The binder covers a patch of strands and loops on an acyl-[acyl-carrier-protein] thioesterase from Lachnospiraceae, where nonpolar side chains lie among arginines and lysines. All structures and binding outcomes described here come from computation, not measurement.

Target sequence: MKYSFSGRIRYSEIDEYGRLTLYSLINYFQDCSNFHAEDVNVGLKWMEEHRLAWILAAWQIHIDAYPAMGAPVETSTWAYGFRSCMGYRNYSMETPGGGMVARANSEWVLMDMDKGGPARVPEELADAYGLEPGLKLKDDFGSRKIRLPEGGKELPSFQIQEYQLDTNHHVNNGQYVRMALSCLPRSFRTRRLRAEYKMQAHLGDWMFPKLSECDGGYLVTLNDKNSNPYFIGELRE

Starting minibinder, 73 residues: MDYKKQKNISINQILFVFEGKEKLEEGGPNEKVEKILEELEEAVFEGDKDKFNKIYMEYKDELEKLQDEIDER

Computed backbone of the complex, before any changes:
Amino acid sequence: MKYSFSGRIRYSEIDEYGRLTLYSLINYFQDCSNFHAEDVNVGLKWMEEHRLAWILAAWQIHIDAYPAMGAPVETSTWAYGFRSCMGYRNYSMETPGGGMVARANSEWVLMDMDKGGPARVPEELADAYGLEPGLKLKDDFGSRKIRLPEGGKELPSFQIQEYQLDTNHHVNNGQYVRMALSCLPRSFRTRRLRAEYKMQAHLGDWMFPKLSECDGGYLVTLNDKNSNPYFIGELRE
Amino acid sequence: MDYKKQKNISINQILFVFEGKEKLEEGGPNEKVEKILEELEEAVFEGDKDKFNKIYMEYKDELEKLQDEIDER
Repeated sequence: MKYSFSGRIRYSEIDEYGRLTLYSLINYFQDCSNFHAEDVNVGLKWMEEHRLAWILAAWQIHIDAYPAMGAPVETSTWAYGFRSCMGYRNYSMETPGGGMVARANSEWVLMDMDKGGPARVPEELADAYGLEPGLKLKDDFGSRKIRLPEGGKELPSFQIQEYQLDTNHHVNNGQYVRMALSCLPRSFRTRRLRAEYKMQAHLGDWMFPKLSECDGGYLVTLNDKNSNPYFIGELRE
Repeated sequence: MDYKKQKNISINQILFVFEGKEKLEEGGPNEKVEKILEELEEAVFEGDKDKFNKIYMEYKDELEKLQDEIDER
């Protein structure tokens, strides 16, 4: 089933140019899927009772325009596939009369919190979402796998802070993108994001960024002290 | 020193199994590799990283070749 909610771009969600940030766009998408789960009774309580959690593996996000402060928007999401422990979901943001200004693909792993490994998606969970395979976006989002170049410029390290955590005590998925964006020139305006989430960071963990240029953009990795990535982001204009 | 709970099955190990199975479905049939991936999948769903690593080391040559093929997609 397709789920949608309406809103207005808030002052807290814009940058110094008065436009929705990519970090805030991701929060709209994540809120949309969380509201969807709550409304079909497989939300936070249901997941905790079943000892399950969805862990984000990847985003691919295409942005044609960043709405201005106060603009009315409609955010939508739908699950288009489940396979074994994997879940696949699309998102969109629309403006009145402007059509889709942003759209996304996401890939998720269902985890068994007691075993520390994946869980096969239960039929009850899949039935609650109501798959929409016919609504799968036809955009060319590219492969989930992001090829890392050799080398890259090391940037100053920083430590994960308490405000970056979500309810599962891990770094919020949008915060990784926010941290990657801080490594880029201020004027850079992302139109295409590909993101891989490789490891989960916790409070007090250190991030060691590396920055590489690619055709039309940047590749950012956020690494541990041993150069193993928590996060890989490809950001293009 | 490594914290043992941090050594549970990783998302990368999970995704390797599924990407490998997708690659074989694309017409790279290999009955031996299929059986190896089934054993890896079993270890993955058990949450047993030691079992996963033992299987990976036993069939390292085949699995590294598979990883190279996945990375070329």

At the start, the binder's first helix lies across target residues I55, M86, V109 and R144, while its second meets the stretch from P118 to R120. Each round is compared with the baseline, the best design up to that point.

## Round 1: N8Q and V44Y

What happens with N8Q in a binder loop and V44Y in helix 2? Predicted affinity falls sharply. In the baseline, N8 rests on target G116 and V44 on P118, but the variant cannot be placed with confidence. Tyrosine may be too bulky beside the proline, though either replacement could be responsible.

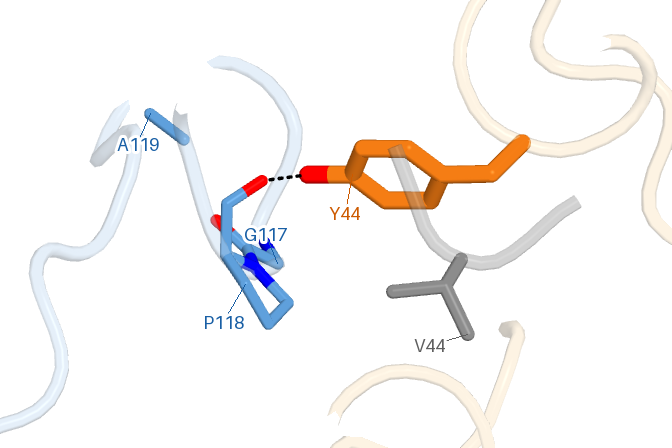
V44Y near target G117, P118 and A119, with the old side chain gray, the new one orange and target residues blue. Only one of the repeated predictions is pictured each time, with dashes for its possible hydrogen bonds; a bond that most other predictions lack is treated as absent in the text.

## Round 2: I14K

How does I14K in helix 1 fare? The predicted effect is strongly negative. I14 sits against target V109, M111 and P118, and with lysine there is no reliable pose. These nonpolar neighbors probably cannot compensate a charge for the water it would lose.

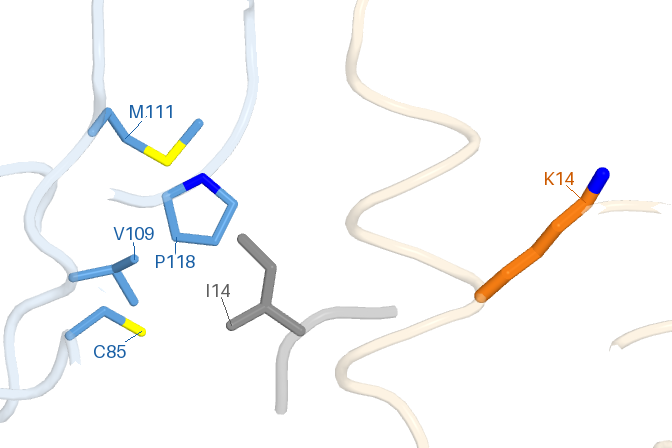
I14K laid onto the baseline pose, with target C85, V109, M111 and P118.

## Round 3: L15R

What does L15R do, one position along? It is predicted to weaken binding. Leucine packs against target A57, M86 and R144, whereas arginine forms a salt bridge with E107. The binder shifts, with N8 leaving target G116 and I14 leaving M111. The new charge pair apparently does not repay the lost packing.

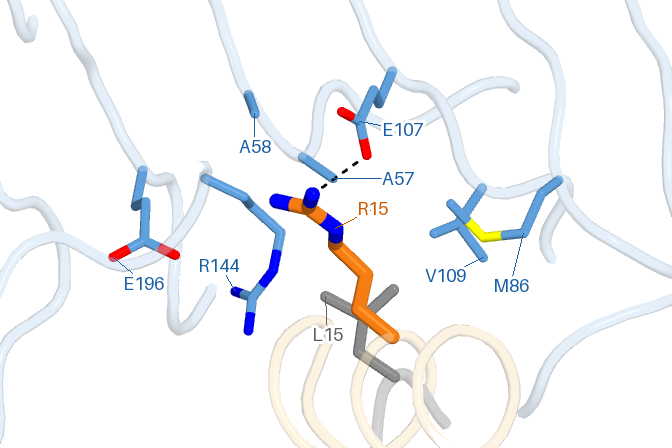
L15R among target A57, M86, E107, V109 and R144.

## Round 4: V44I and F45E

What follows from V44I and F45E together in helix 2? The predicted effect is large and negative. Baseline V44 touches target P118, and F45 spreads over C85, P118, A119 and R120; the variant has no dependable placement. Trading a broad ring for a charged carboxylate is the likelier cause, but the pair does not isolate it.

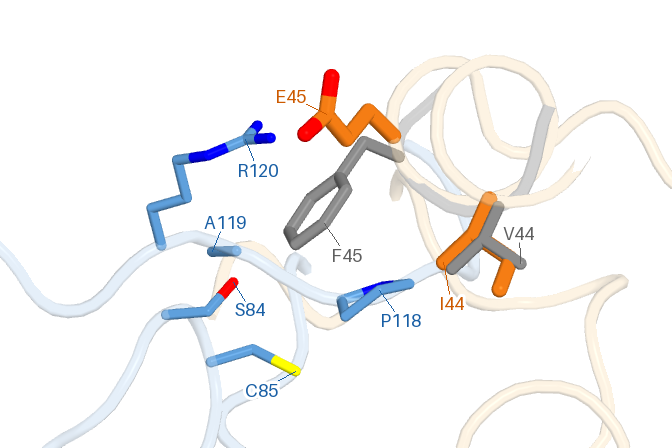
V44I and F45E laid onto the baseline pose, near target C85, P118, A119 and R120.

## Round 5: K51R

Does K51R in helix 3 make a difference? Predicted affinity is essentially unchanged. Neither side chain keeps a steady contact with the target, and the positive charge is preserved. The baseline retains lysine.

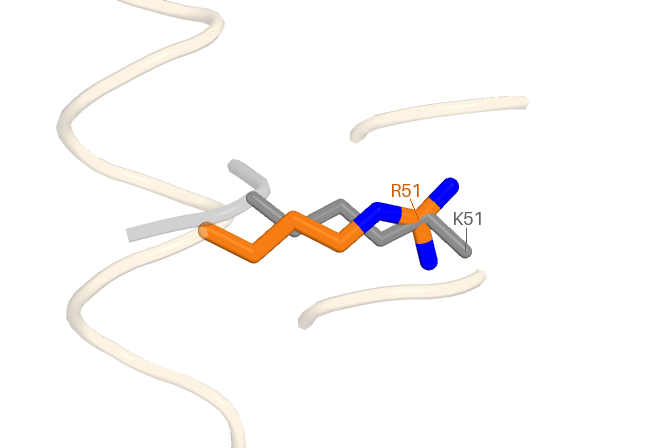
K51R, with no target residue close enough to be drawn.

## Round 6: F45L

What is the effect of F45L alone? Predicted affinity falls. Leucine keeps the contact with target R120 and makes a backbone hydrogen bond to K115, but gives up C85, P118 and A119. Elsewhere, binder E41 gains a hydrogen bond to S84 and I14 loses M111. Leucine seems unable to cover the surface that the flat ring spans.

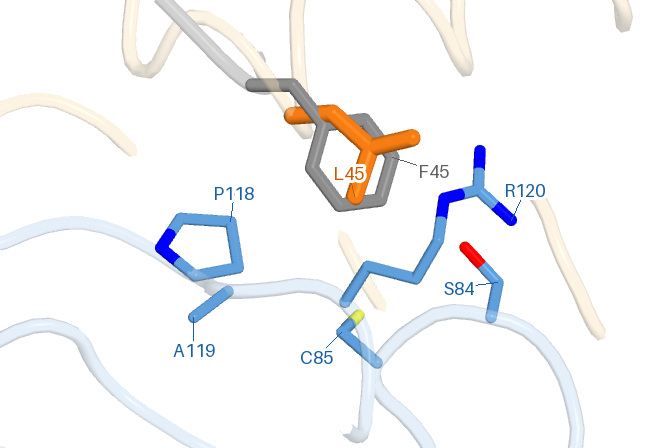
F45L beside target C85, P118, A119 and R120.

## Round 7: F18V

How does the design respond to F18V in helix 1? This replacement is predicted to strengthen binding. Phenylalanine lies on the target loop at S84 and C85, while valine packs on the strand residue M86. A compact nonpolar group may let the helix settle more comfortably here. F18V enters the baseline.

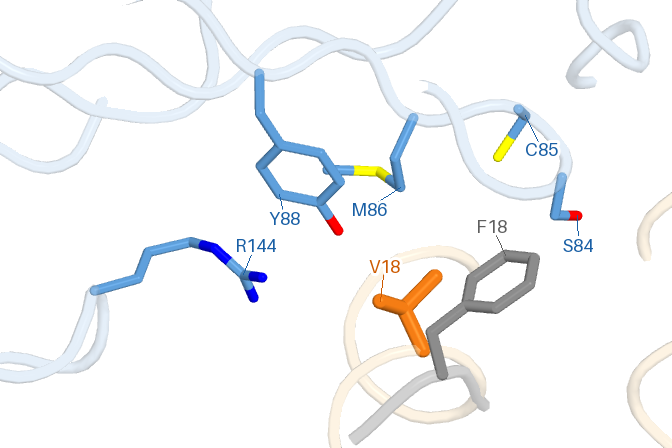
F18V near target S84, C85 and M86.

## Round 8: F45W and D71W

What comes of F45W in helix 2 with D71W in helix 3? The predicted effect is negative. W45 keeps phenylalanine's partners and adds a backbone hydrogen bond to target K115. W71 packs along K145, I146 and R147, but forfeits aspartate's salt bridge to K145 and backbone hydrogen bond to R147. The cost could lie in those lost bonds or in the fit of the larger ring at 45.

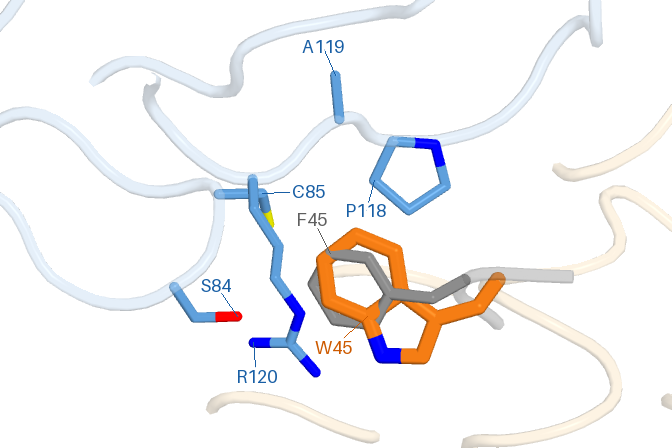
F45W beside target C85, P118, A119 and R120.

## Round 9: N8G and I11V

Where do N8G in the loop and I11V in helix 1 leave the design? Predicted affinity holds about level. Glycine, like asparagine, only grazes target G116. I11 packs on V109 in the current baseline, while valine brushes I55, Y197 and K198. This edge appears to tolerate smaller residues, but neither is adopted.

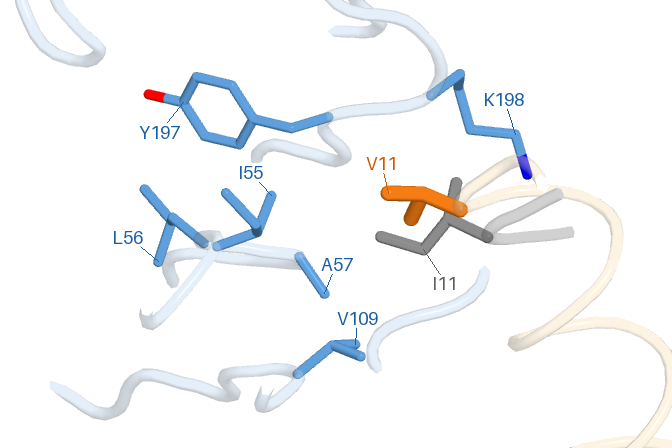
I11V among target I55, V109, Y197 and K198.

## Round 10: D71K and E72W

What about D71K and E72W at the end of helix 3? The predicted effect is neutral. K71 loses aspartate's bonds to target K145 and R147, while W72 packs on R147, which glutamate hardly reaches. The changes may offset each other, or this end may contribute little. The baseline stands.

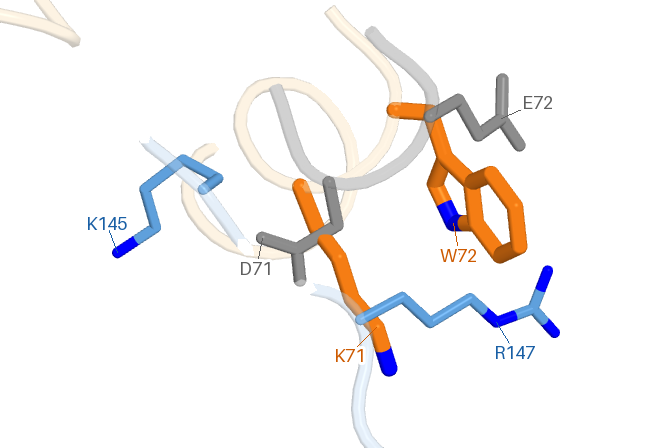
D71K and E72W near target K145 and R147.

## Round 11: E19D and F45L

How does E19D in helix 1 combine with F45L? Predicted affinity drops steeply. D19 keeps the salt bridge to target R144 but loses glutamate's packing against it. L45 makes only glancing contact with K115 and P118, and binder Y3 picks up H202. The fall exceeds that in round 6, so the shorter acid may add a cost, although the baseline has also changed since then.

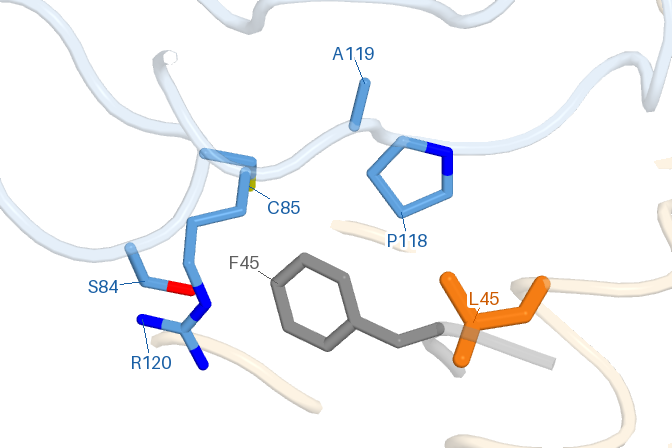
F45L, made together with E19D, near target C85, P118, A119 and R120.

## Round 12: E41D and G47V

What results from E41D in helix 2 and G47V in the following loop? Predicted affinity rises. D41 forms a salt bridge with target R120, which E41 only skims in this baseline. V47 packs on K115 and G117, where glycine has no side chain to offer. Either gain could explain the result.

Elsewhere, binder D71 gains packing on K145 but loses its hydrogen bond to R147, I14 loses M111, and E19 comes near the like-charged E107. Both replacements are carried forward.

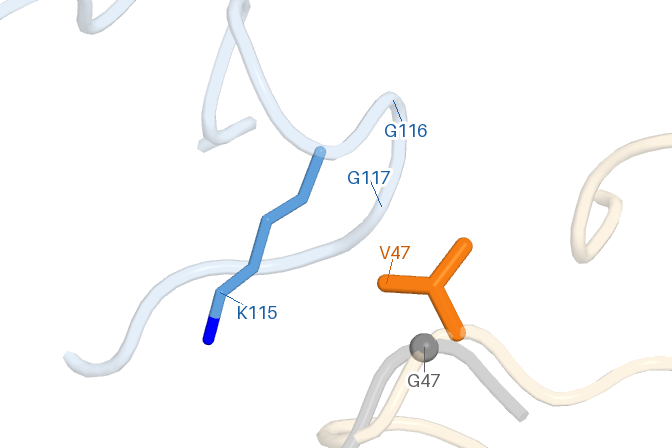
G47V beside target K115, G116 and G117.

## Round 13: N8D and E25A

How do N8D in the loop and E25A in helix 1 perform? Together they are predicted to weaken binding. D8 loses a faint contact with target G116, and alanine removes the salt bridge from E25 to R83. The missing bridge is the more plausible cause, though neither replacement is tried alone.

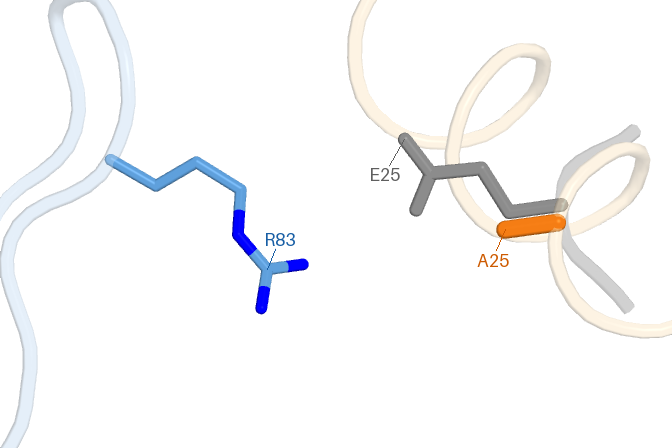
E25A near target R83.

## Round 14: L15I

What does L15I change in helix 1? Predicted affinity stays much the same. Isoleucine keeps target M86 and R144 and adds V109. Binder V18 gains R83, N12 loses its hydrogen bond to K198, and D71 switches its salt bridge from K145 to R147. Taken with round 3, this suggests that nonpolar character matters more here than exact branching. Leucine stays.

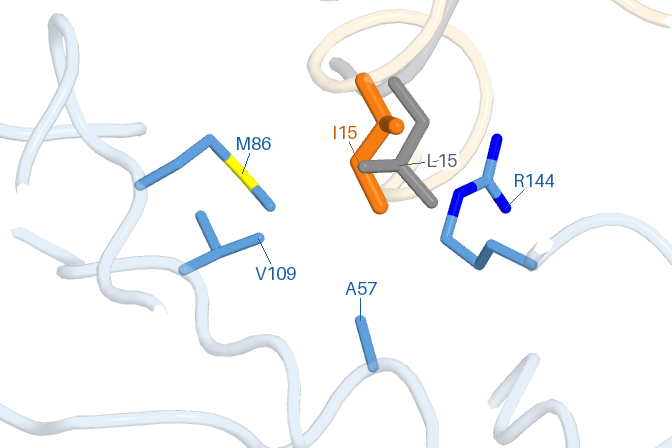
L15I among target A57, M86, V109 and R144.

## Round 15: E19M and E22I

What happens when helix 1 takes E19M and E22I? The predicted effect is negative. Methionine removes the like-charge pairing with target E107, but loses the salt bridge to R144 and scarcely touches that residue. I22 packs on R83, whereas E22 only brushes R83 and Y88. The added packing probably cannot make up for removing acids beside these arginines.

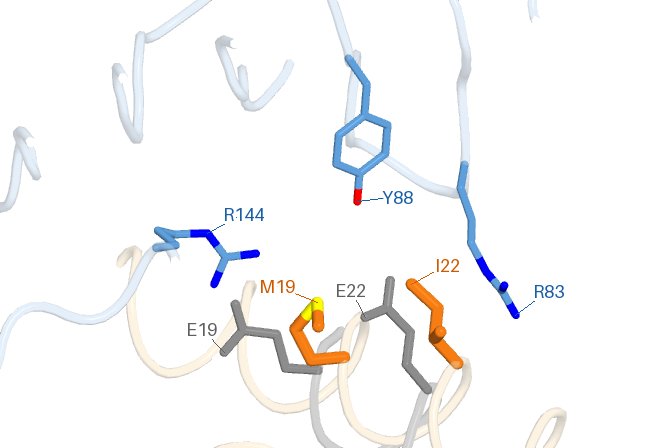
E19M and E22I near target R83, Y88 and R144.

## Round 16: N12D and V44M

What do N12D in helix 1 and V44M in helix 2 bring? The pair is predicted to strengthen binding. D12 exchanges a hydrogen bond to target K198 for a salt bridge and packing, despite lying near the acidic E196. M44 rests on P118 as valine does. The charge pair is the more visible gain, but flexible methionine may also fit better. Both replacements are kept.

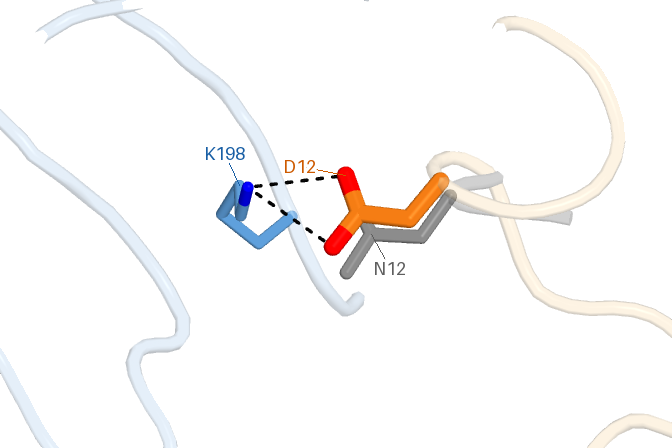
N12D beside target K198.

## What this target wants

The best design carries N12D, F18V, E41D, V44M and G47V. Its predicted affinity is far above that of the start, and its interface is modelled with confidence.

Final sequence: MDYKKQKNISIDQILFVVEGKEKLEEGGPNEKVEKILEELDEAMFEVDKDKFNKIYMEYKDELEKLQDEIDER

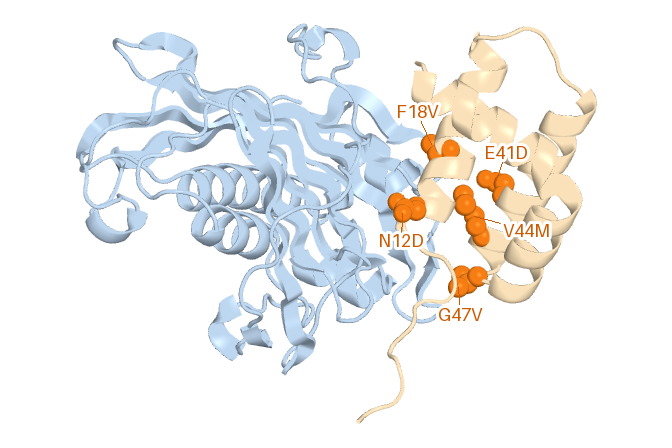
The final complex, with the target pale blue, the binder pale orange and the side chains that differ from the start as orange spheres.

The predictions favor a nonpolar core. On helix 1, that means I14 against target V109 and P118, leucine or isoleucine at 15 against M86 and R144, and a compact valine at 18 on M86. On helix 2, F45 spans target C85 and P118 to R120, and every variant that replaces it is predicted to bind more weakly. M44 on target P118 and V47 on K115 and G117 extend the packing, though each arrives with another replacement.

Around this core, the predictions favor acids facing the target's basic residues: binder D12 with K198, E19 with R144, E22 and E25 with R83, and D41 with R120. Support for these comes from paired replacements, so their individual worth is uncertain. Binder positions 11, 51, 71 and 72 appear more forgiving.

The predictions argue against a positive charge at binder position 14 or 15, against losing the phenylalanine at 45 and, more tentatively, against tyrosine at 44 or removing the acids of helix 1.